Designing a nanobody against a Pedobacter DUF4945 protein

The target is a DUF4945 domain-containing protein from Pedobacter, possibly a single domain of it: MLLVLAACKKSTDYSKPGVSLPAVTNVTLQKTGAKNVTLGWTVPQGMPAEIEQPLSANIQVTEVISPTRTIVINEFTVAASPSTFSYELPNATKTYRFIVKLFGRTRNKDVNYASSIYSLGQTVQYTP

The starting nanobody, numbered sequentially along its chain: EVQLVESGGGLVQAGGSLRLSCVASGITFSKDYTAWYRQPPGNERDWVATIQSGGGNYADSVKGRFTVSRDNAKNTLYLQMNSLEPEDTATYYCWDFKNRIWGQGTLVTVSS

Predicted structure:
Amino acid sequence: MLLVLAACKKSTDYSKPGVSLPAVTNVTLQKTGAKNVTLGWTVPQGMPAEIEQPLSANIQVTEVISPTRTIVINEFTVAASPSTFSYELPNATKTYRFIVKLFGRTRNKDVNYASSIYSLGQTVQYTP
Amino acid sequence: EVQLVESGGGLVQAGGSLRLSCVASGITFSKDYTAWYRQPPGNERDWVATIQSGGGNYADSVKGRFTVSRDNAKNTLYLQMNSLEPEDTATYYCWDFKNRIWGQGTLVTVSS
């Protein structure tokens, strides 16, 4: 965001109120087939009123290439406040991480604030 | 000889479109997973899109502008890029998860 002449007023330097999207809890991963996994999590209650419902979940899949390198291999956005996600691995002999974030849109369409927000991510790992 | 060959890159004005192709020879693409990545100048290789049997998935930065597709009869993976922006400037690579190989890349330059 570019700082603007202070019109607060117009200008307006003020911070967005402390709206945040809570993260999922209790993230699990079960092996449900030779190359299949199913993730589960709890969607928290008590969402801020400023966040439109239902939420989406963003699931990023990375492969662990070495102790110091990972590479994103896929990413999904799933609507309707999901609490599970099933995935077929490209290769069950590799290690993968799944990063789950909630994603929501704000009701306030103020051009000075982002119209959407991600929660912090929660991670679970598949090991062969 | 086993290789992936990307093509279709070039210089394009912001707002323009390009279609990239990746042809596999000596191998067949995985029917389940193939992907496009890009490497902006001086940066790491970033994931762009993955196609799987059920459709395409996209990085947030390209969602709604890029479309990945595959023609199995031609053993070819495509990336349609619309509404190009200067930040899309990068060398684009295809990747096949079954054979775990990269192509040599095709350069896309988007000018403002």

All structures and outcomes here are model predictions, not experimental measurements.

With the starting design as the incumbent, what does Y to R at position 33 do? Result: it underperforms badly in silico. The nanobody's Y33, in CDR1, lies against target residues Y87 through P90 and hydrogen-bonds to Y87 and the E88 backbone. Arginine yields no reliable pose, perhaps because a flexible, charged chain replaces a flat ring poorly.

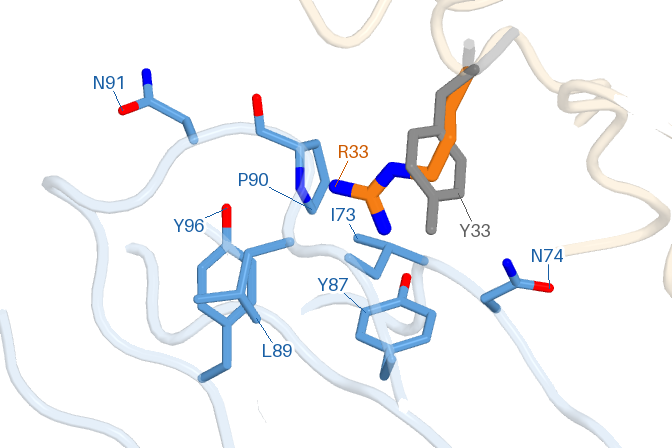
Y to R at position 33, overlaid on the earlier pose near target Y87 and P90, with the old side chain gray, the new one orange and target residues blue. These views use one predicted model apiece and draw its polar contacts as dashes; some don't hold up in repeat predictions, and the text doesn't count them.

What about F to L at position 29 with Y to A at position 33? Result: the pair ranks far lower, with no dependable complex. In CDR1, F29 has no stable contact with the target, while alanine removes the ring lying against target Y87 through P90. That loss is plausibly costly, but the edits are not separated.

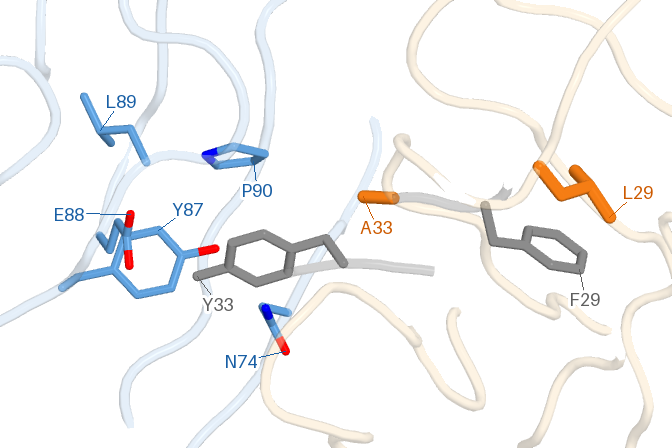
F to L at position 29 and Y to A at position 33, with target Y87, E88 and P90.

And Y to F at position 33? Result: the predicted effect is strongly negative. Only the hydroxyl goes, yet the model can no longer place the nanobody. The tyrosine's hydrogen bonds may matter in this particular sequence.

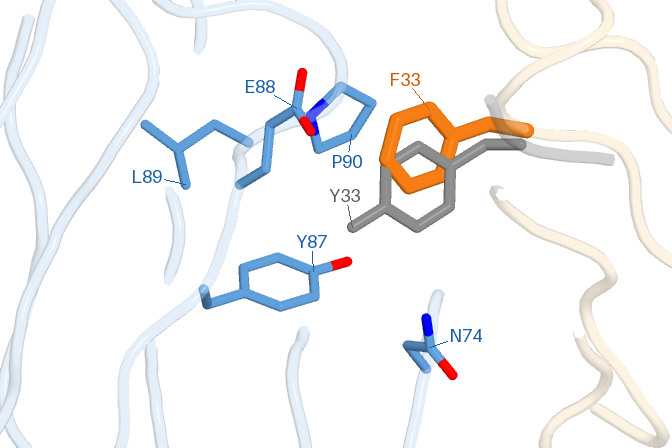
Y to F at position 33, with target Y87, E88 and P90.

How does F to Y at position 97 fare? Result: it outperforms the incumbent in silico and replaces it. In CDR3, F97 rests on target I73 and P90. Tyrosine keeps those contacts, leans on target E63 and hydrogen-bonds to target E63 and Y96, so its hydroxyl appears to find polar partners beside a nonpolar patch. The nanobody's W95 also reaches target I71, its D32 no longer sits near the like-charged target E88, and its W47 loses a hydrogen bond to the target backbone.

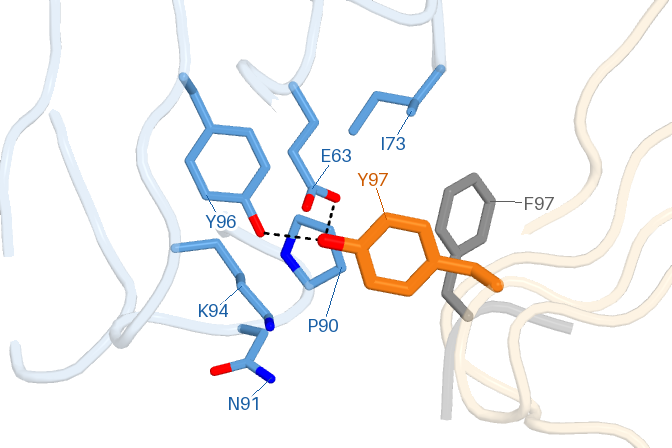
F to Y at position 97, with target E63, I73, P90 and Y96.

What follows from N to D at position 57 with Y to N at position 97? Result: the combination is computed to be very unfavorable, leaving no credible pose. In CDR2, N57 hydrogen-bonds to target N74 and touches target F76. Aspartate removes its donor group and adds charge, while position 97 loses its ring. Either could be responsible.

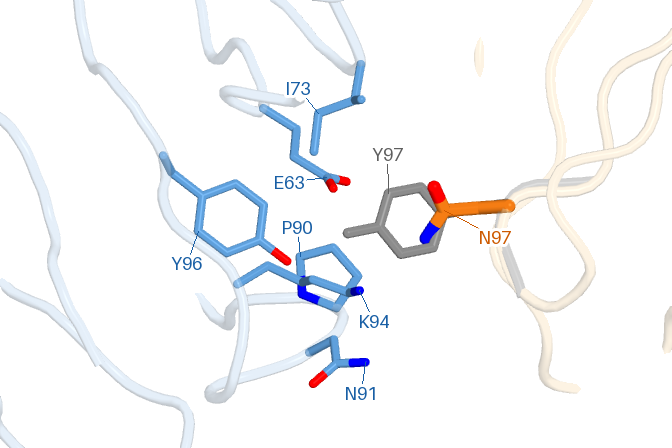
Y to N at position 97, overlaid on the earlier pose near target E63, P90 and Y96.

Now take Y to P at position 33 with Y to F at position 97: what happens? Result: the variant ranks far lower, and its placement is uncertain. It gives up the Y33 hydrogen bonds to target Y87 and E88 along with those from Y97 to target E63 and Y96. Proline may also distort CDR1.

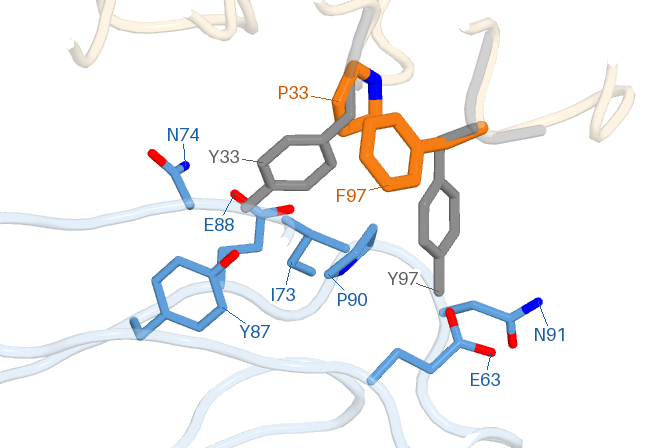
Y to P at position 33 and Y to F at position 97, overlaid on the earlier pose near target E63, Y87 and P90.

What of Y to S at position 33? Result: it is expected to hurt greatly, and no trustworthy pose emerges. Serine retains a hydroxyl but probably cannot fill the space against target N74 and P90, where the incumbent's ring sits.

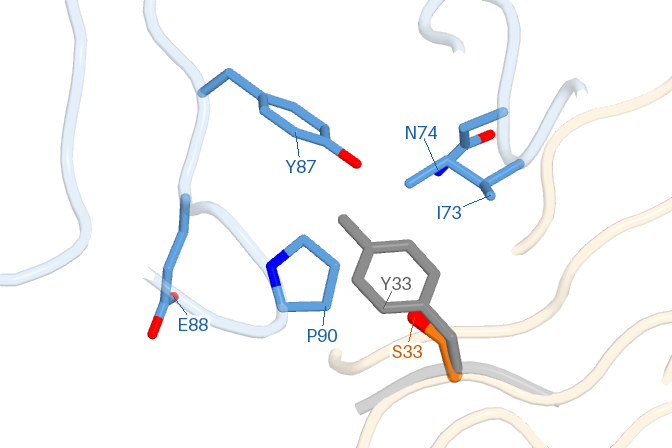
Y to S at position 33, overlaid on the earlier pose near target N74, Y87 and P90.

How about T to D at position 50 with Y to F at position 97? Result: the predicted effect is sharply negative, with no settled pose. In CDR2, T50 hydrogen-bonds to the backbone of target I73 and touches N74. A carboxylate may be awkward so near that strand, but the missing Y97 hydroxyl could also explain the drop.

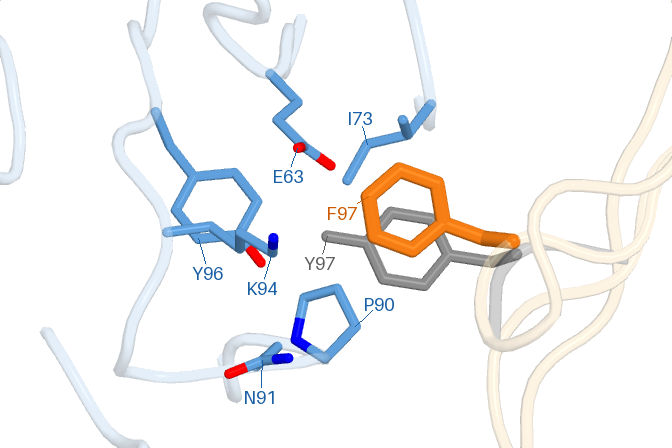
Y to F at position 97, overlaid on the earlier pose near target E63, P90 and Y96.

What comes of K to S at position 31 with Y to F at position 33? Result: the pair ranks far higher and becomes the incumbent, keeping Y97. Position 31, in CDR1, has no lasting target contact before or after. F33 gives up the tyrosine's hydrogen bonds and settles on target I73 and P90, a nonpolar surface suited to its ring. The nanobody's Q52 now touches and hydrogen-bonds to target Y87, and its W47 regains the bond to the target I73 backbone. The same edit at position 33 ranked far lower in the starting design, so its effect seems to depend on S31, Y97 or both.

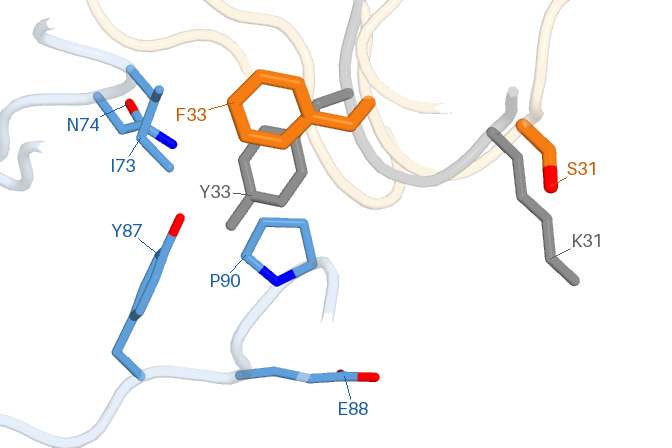
K to S at position 31 and Y to F at position 33, with target I73, Y87 and P90.

What do Q to H at position 52 and R to I at position 100 do together? Result: they underperform heavily in silico, without a reliable pose. In CDR2, Q52 hydrogen-bonds to target N74, Y87 and the E88 backbone, a network that a rigid histidine may not reproduce. In CDR3, isoleucine cannot keep the R100 salt bridge to target E63. Neither edit is isolated.

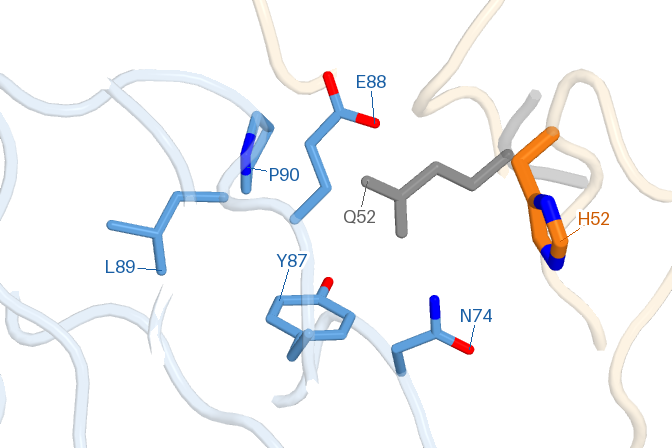
Q to H at position 52, with target N74, Y87 and E88.

What does Y to N at position 97 do alone? Result: it is computed to be highly unfavorable, and the pose becomes uncertain. Asparagine is polar, but probably too short to reach target E63 and Y96 while covering I73, P90 and N91 as the tyrosine does.

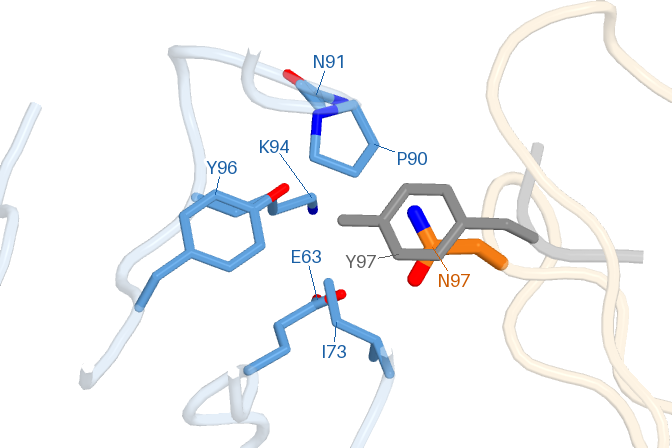
Y to N at position 97, with target E63, I73, P90 and Y96.

And R to P at position 100? Result: it ranks far lower. Arginine pairs with target E63, though it also lies near the positive target K94. Proline makes no lasting contact, and the nanobody's Y97 loses touch with target I73. The lost salt bridge, a stiffened CDR3 or both may be the cause.

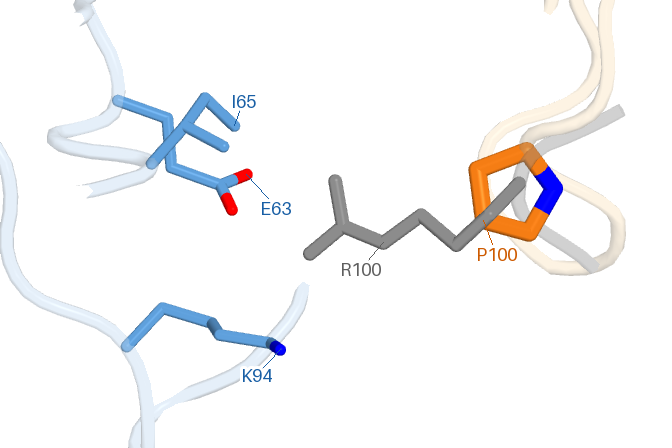
R to P at position 100, with target E63, I65 and K94.

What happens with T to N at position 34 and G to N at position 55? Result: the pair is expected to help and joins the incumbent. These positions, in CDR1 and CDR2 respectively, have no consistent target contact before or after, and the nanobody's Y97 slips away from target I73. The contacts do not explain the gain.

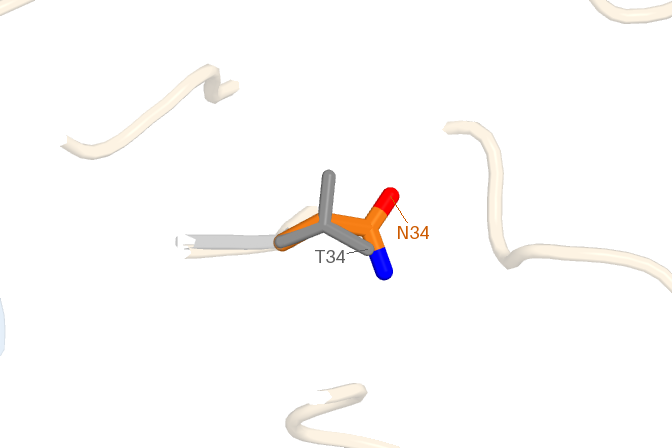
T to N at position 34, with no target residue close enough to be drawn.

How does Y to F at position 97 fare by itself? Result: it underperforms severely in silico, with no dependable placement. Removing just the hydroxyl suggests that the hydrogen bonds to target E63 and Y96 are important here, although the starting design held a pose with phenylalanine.

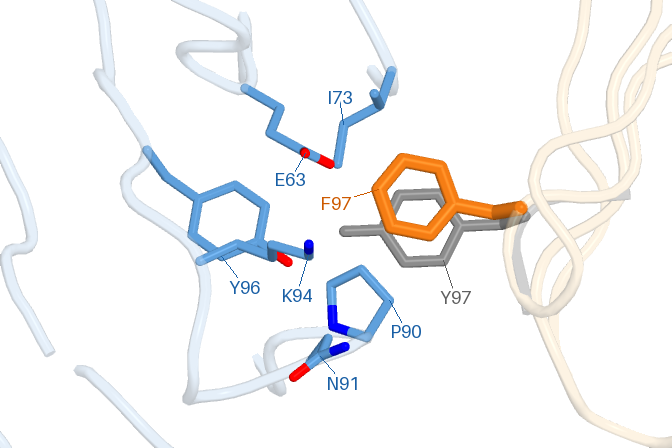
Y to F at position 97, overlaid on the earlier pose near target E63, P90 and Y96.

What about F to I at position 33 with Y to G at position 97? Result: the predicted effect is strongly negative. Both rings that rested on target P90 are gone, and the nanobody docks differently, with I33 against target T32 and T38 and G97 only grazing target T84. The rings probably help to fix the original orientation.

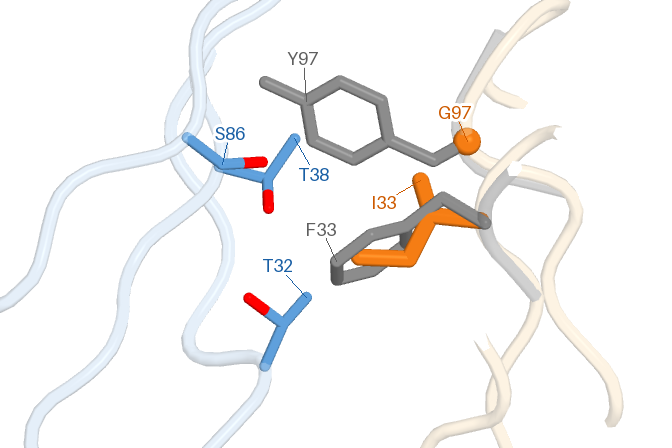
F to I at position 33 and Y to G at position 97, with the old binder overlaid on the new pose near target T32, T38 and S86.

What follows from Y to T at position 97 with R to Y at position 100? Result: the variant ranks lower. T97 loses the tyrosine's hydrogen bonds and merely brushes target E63 and P90. Y100 trades the salt bridge and the like-charge neighbor for hydrogen bonds and close contact with target E63 and K94. This may partly compensate, but neither edit is tested alone.

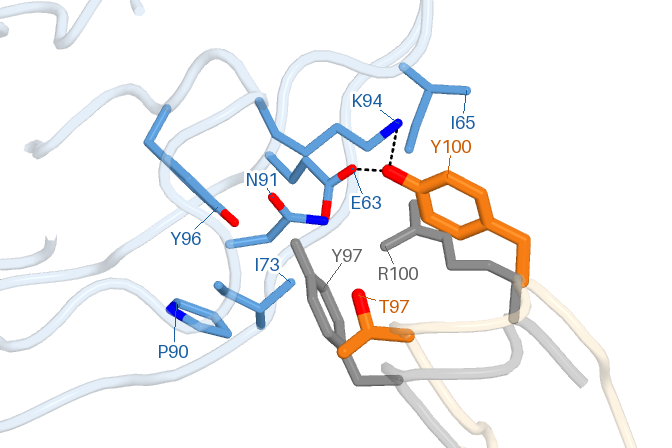
Y to T at position 97 and R to Y at position 100, with target E63, P90 and K94.

And F to P at position 33 with Y to F at position 97? Result: this is expected to hurt badly, and no credible pose appears. Proline removes the aromatic ring from target I73 and P90, but the edit at position 97 already causes a large drop alone, so proline's share is unknown.

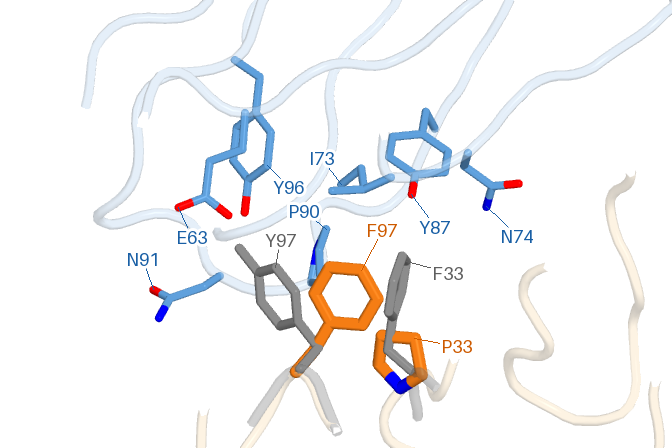
F to P at position 33 and Y to F at position 97, overlaid on the earlier pose near target E63, I73 and P90.

What do N to E at position 57 and Y to L at position 97 bring? Result: they are computed to be very unfavorable, with the pose unresolved. Glutamate puts a longer, charged chain beside target N74 and F76, and leucine's side chain cannot hydrogen-bond to target E63 or Y96. Either change could account for it.

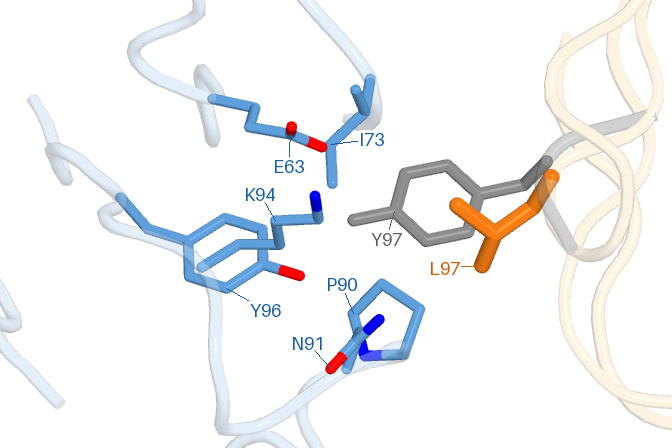
Y to L at position 97, overlaid on the earlier pose near target E63, P90 and Y96.

The best design overall carries S31, F33, N34, N55 and Y97, ranks far higher than the start and has a confidently predicted interface: EVQLVESGGGLVQAGGSLRLSCVASGITFSSDFNAWYRQPPGNERDWVATIQSGNGNYADSVKGRFTVSRDNAKNTLYLQMNSLEPEDTATYYCWDYKNRIWGQGTLVTVSS

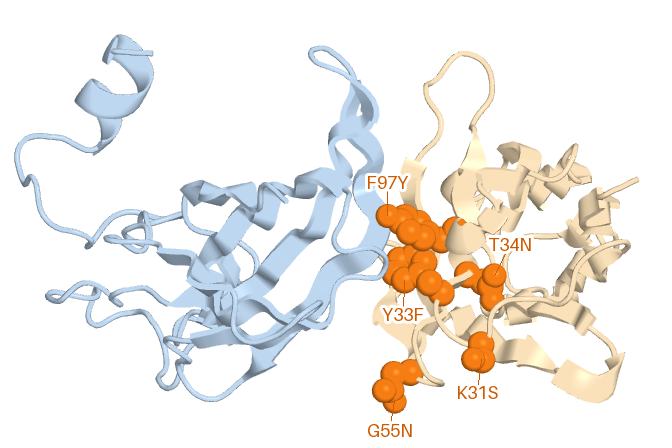
The final complex, with the target pale blue, the nanobody pale orange and side chains that differ from the start as orange spheres.

So what does this target want? The predictions favor a tyrosine at nanobody position 97, with its ring on target P90 and its hydroxyl reaching target E63 and Y96. They favor another aromatic ring at position 33 over target I73 and P90, with phenylalanine serving in the company of S31 and Y97. At position 100 they favor a long side chain able to make a polar contact with target E63, arginine in the best design.

The nanobody's T50, Q52 and N57 supply neutral hydrogen bonding around target I73, N74 and Y87, though they were only edited in pairs with other positions. Its Y37, W47, W95 and W102 cover the target strand from I71 to E75 and were never varied. The predictions argue against small or nonaromatic residues at positions 33 and 97 and proline at position 100, and less conclusively against acids at positions 50 and 57.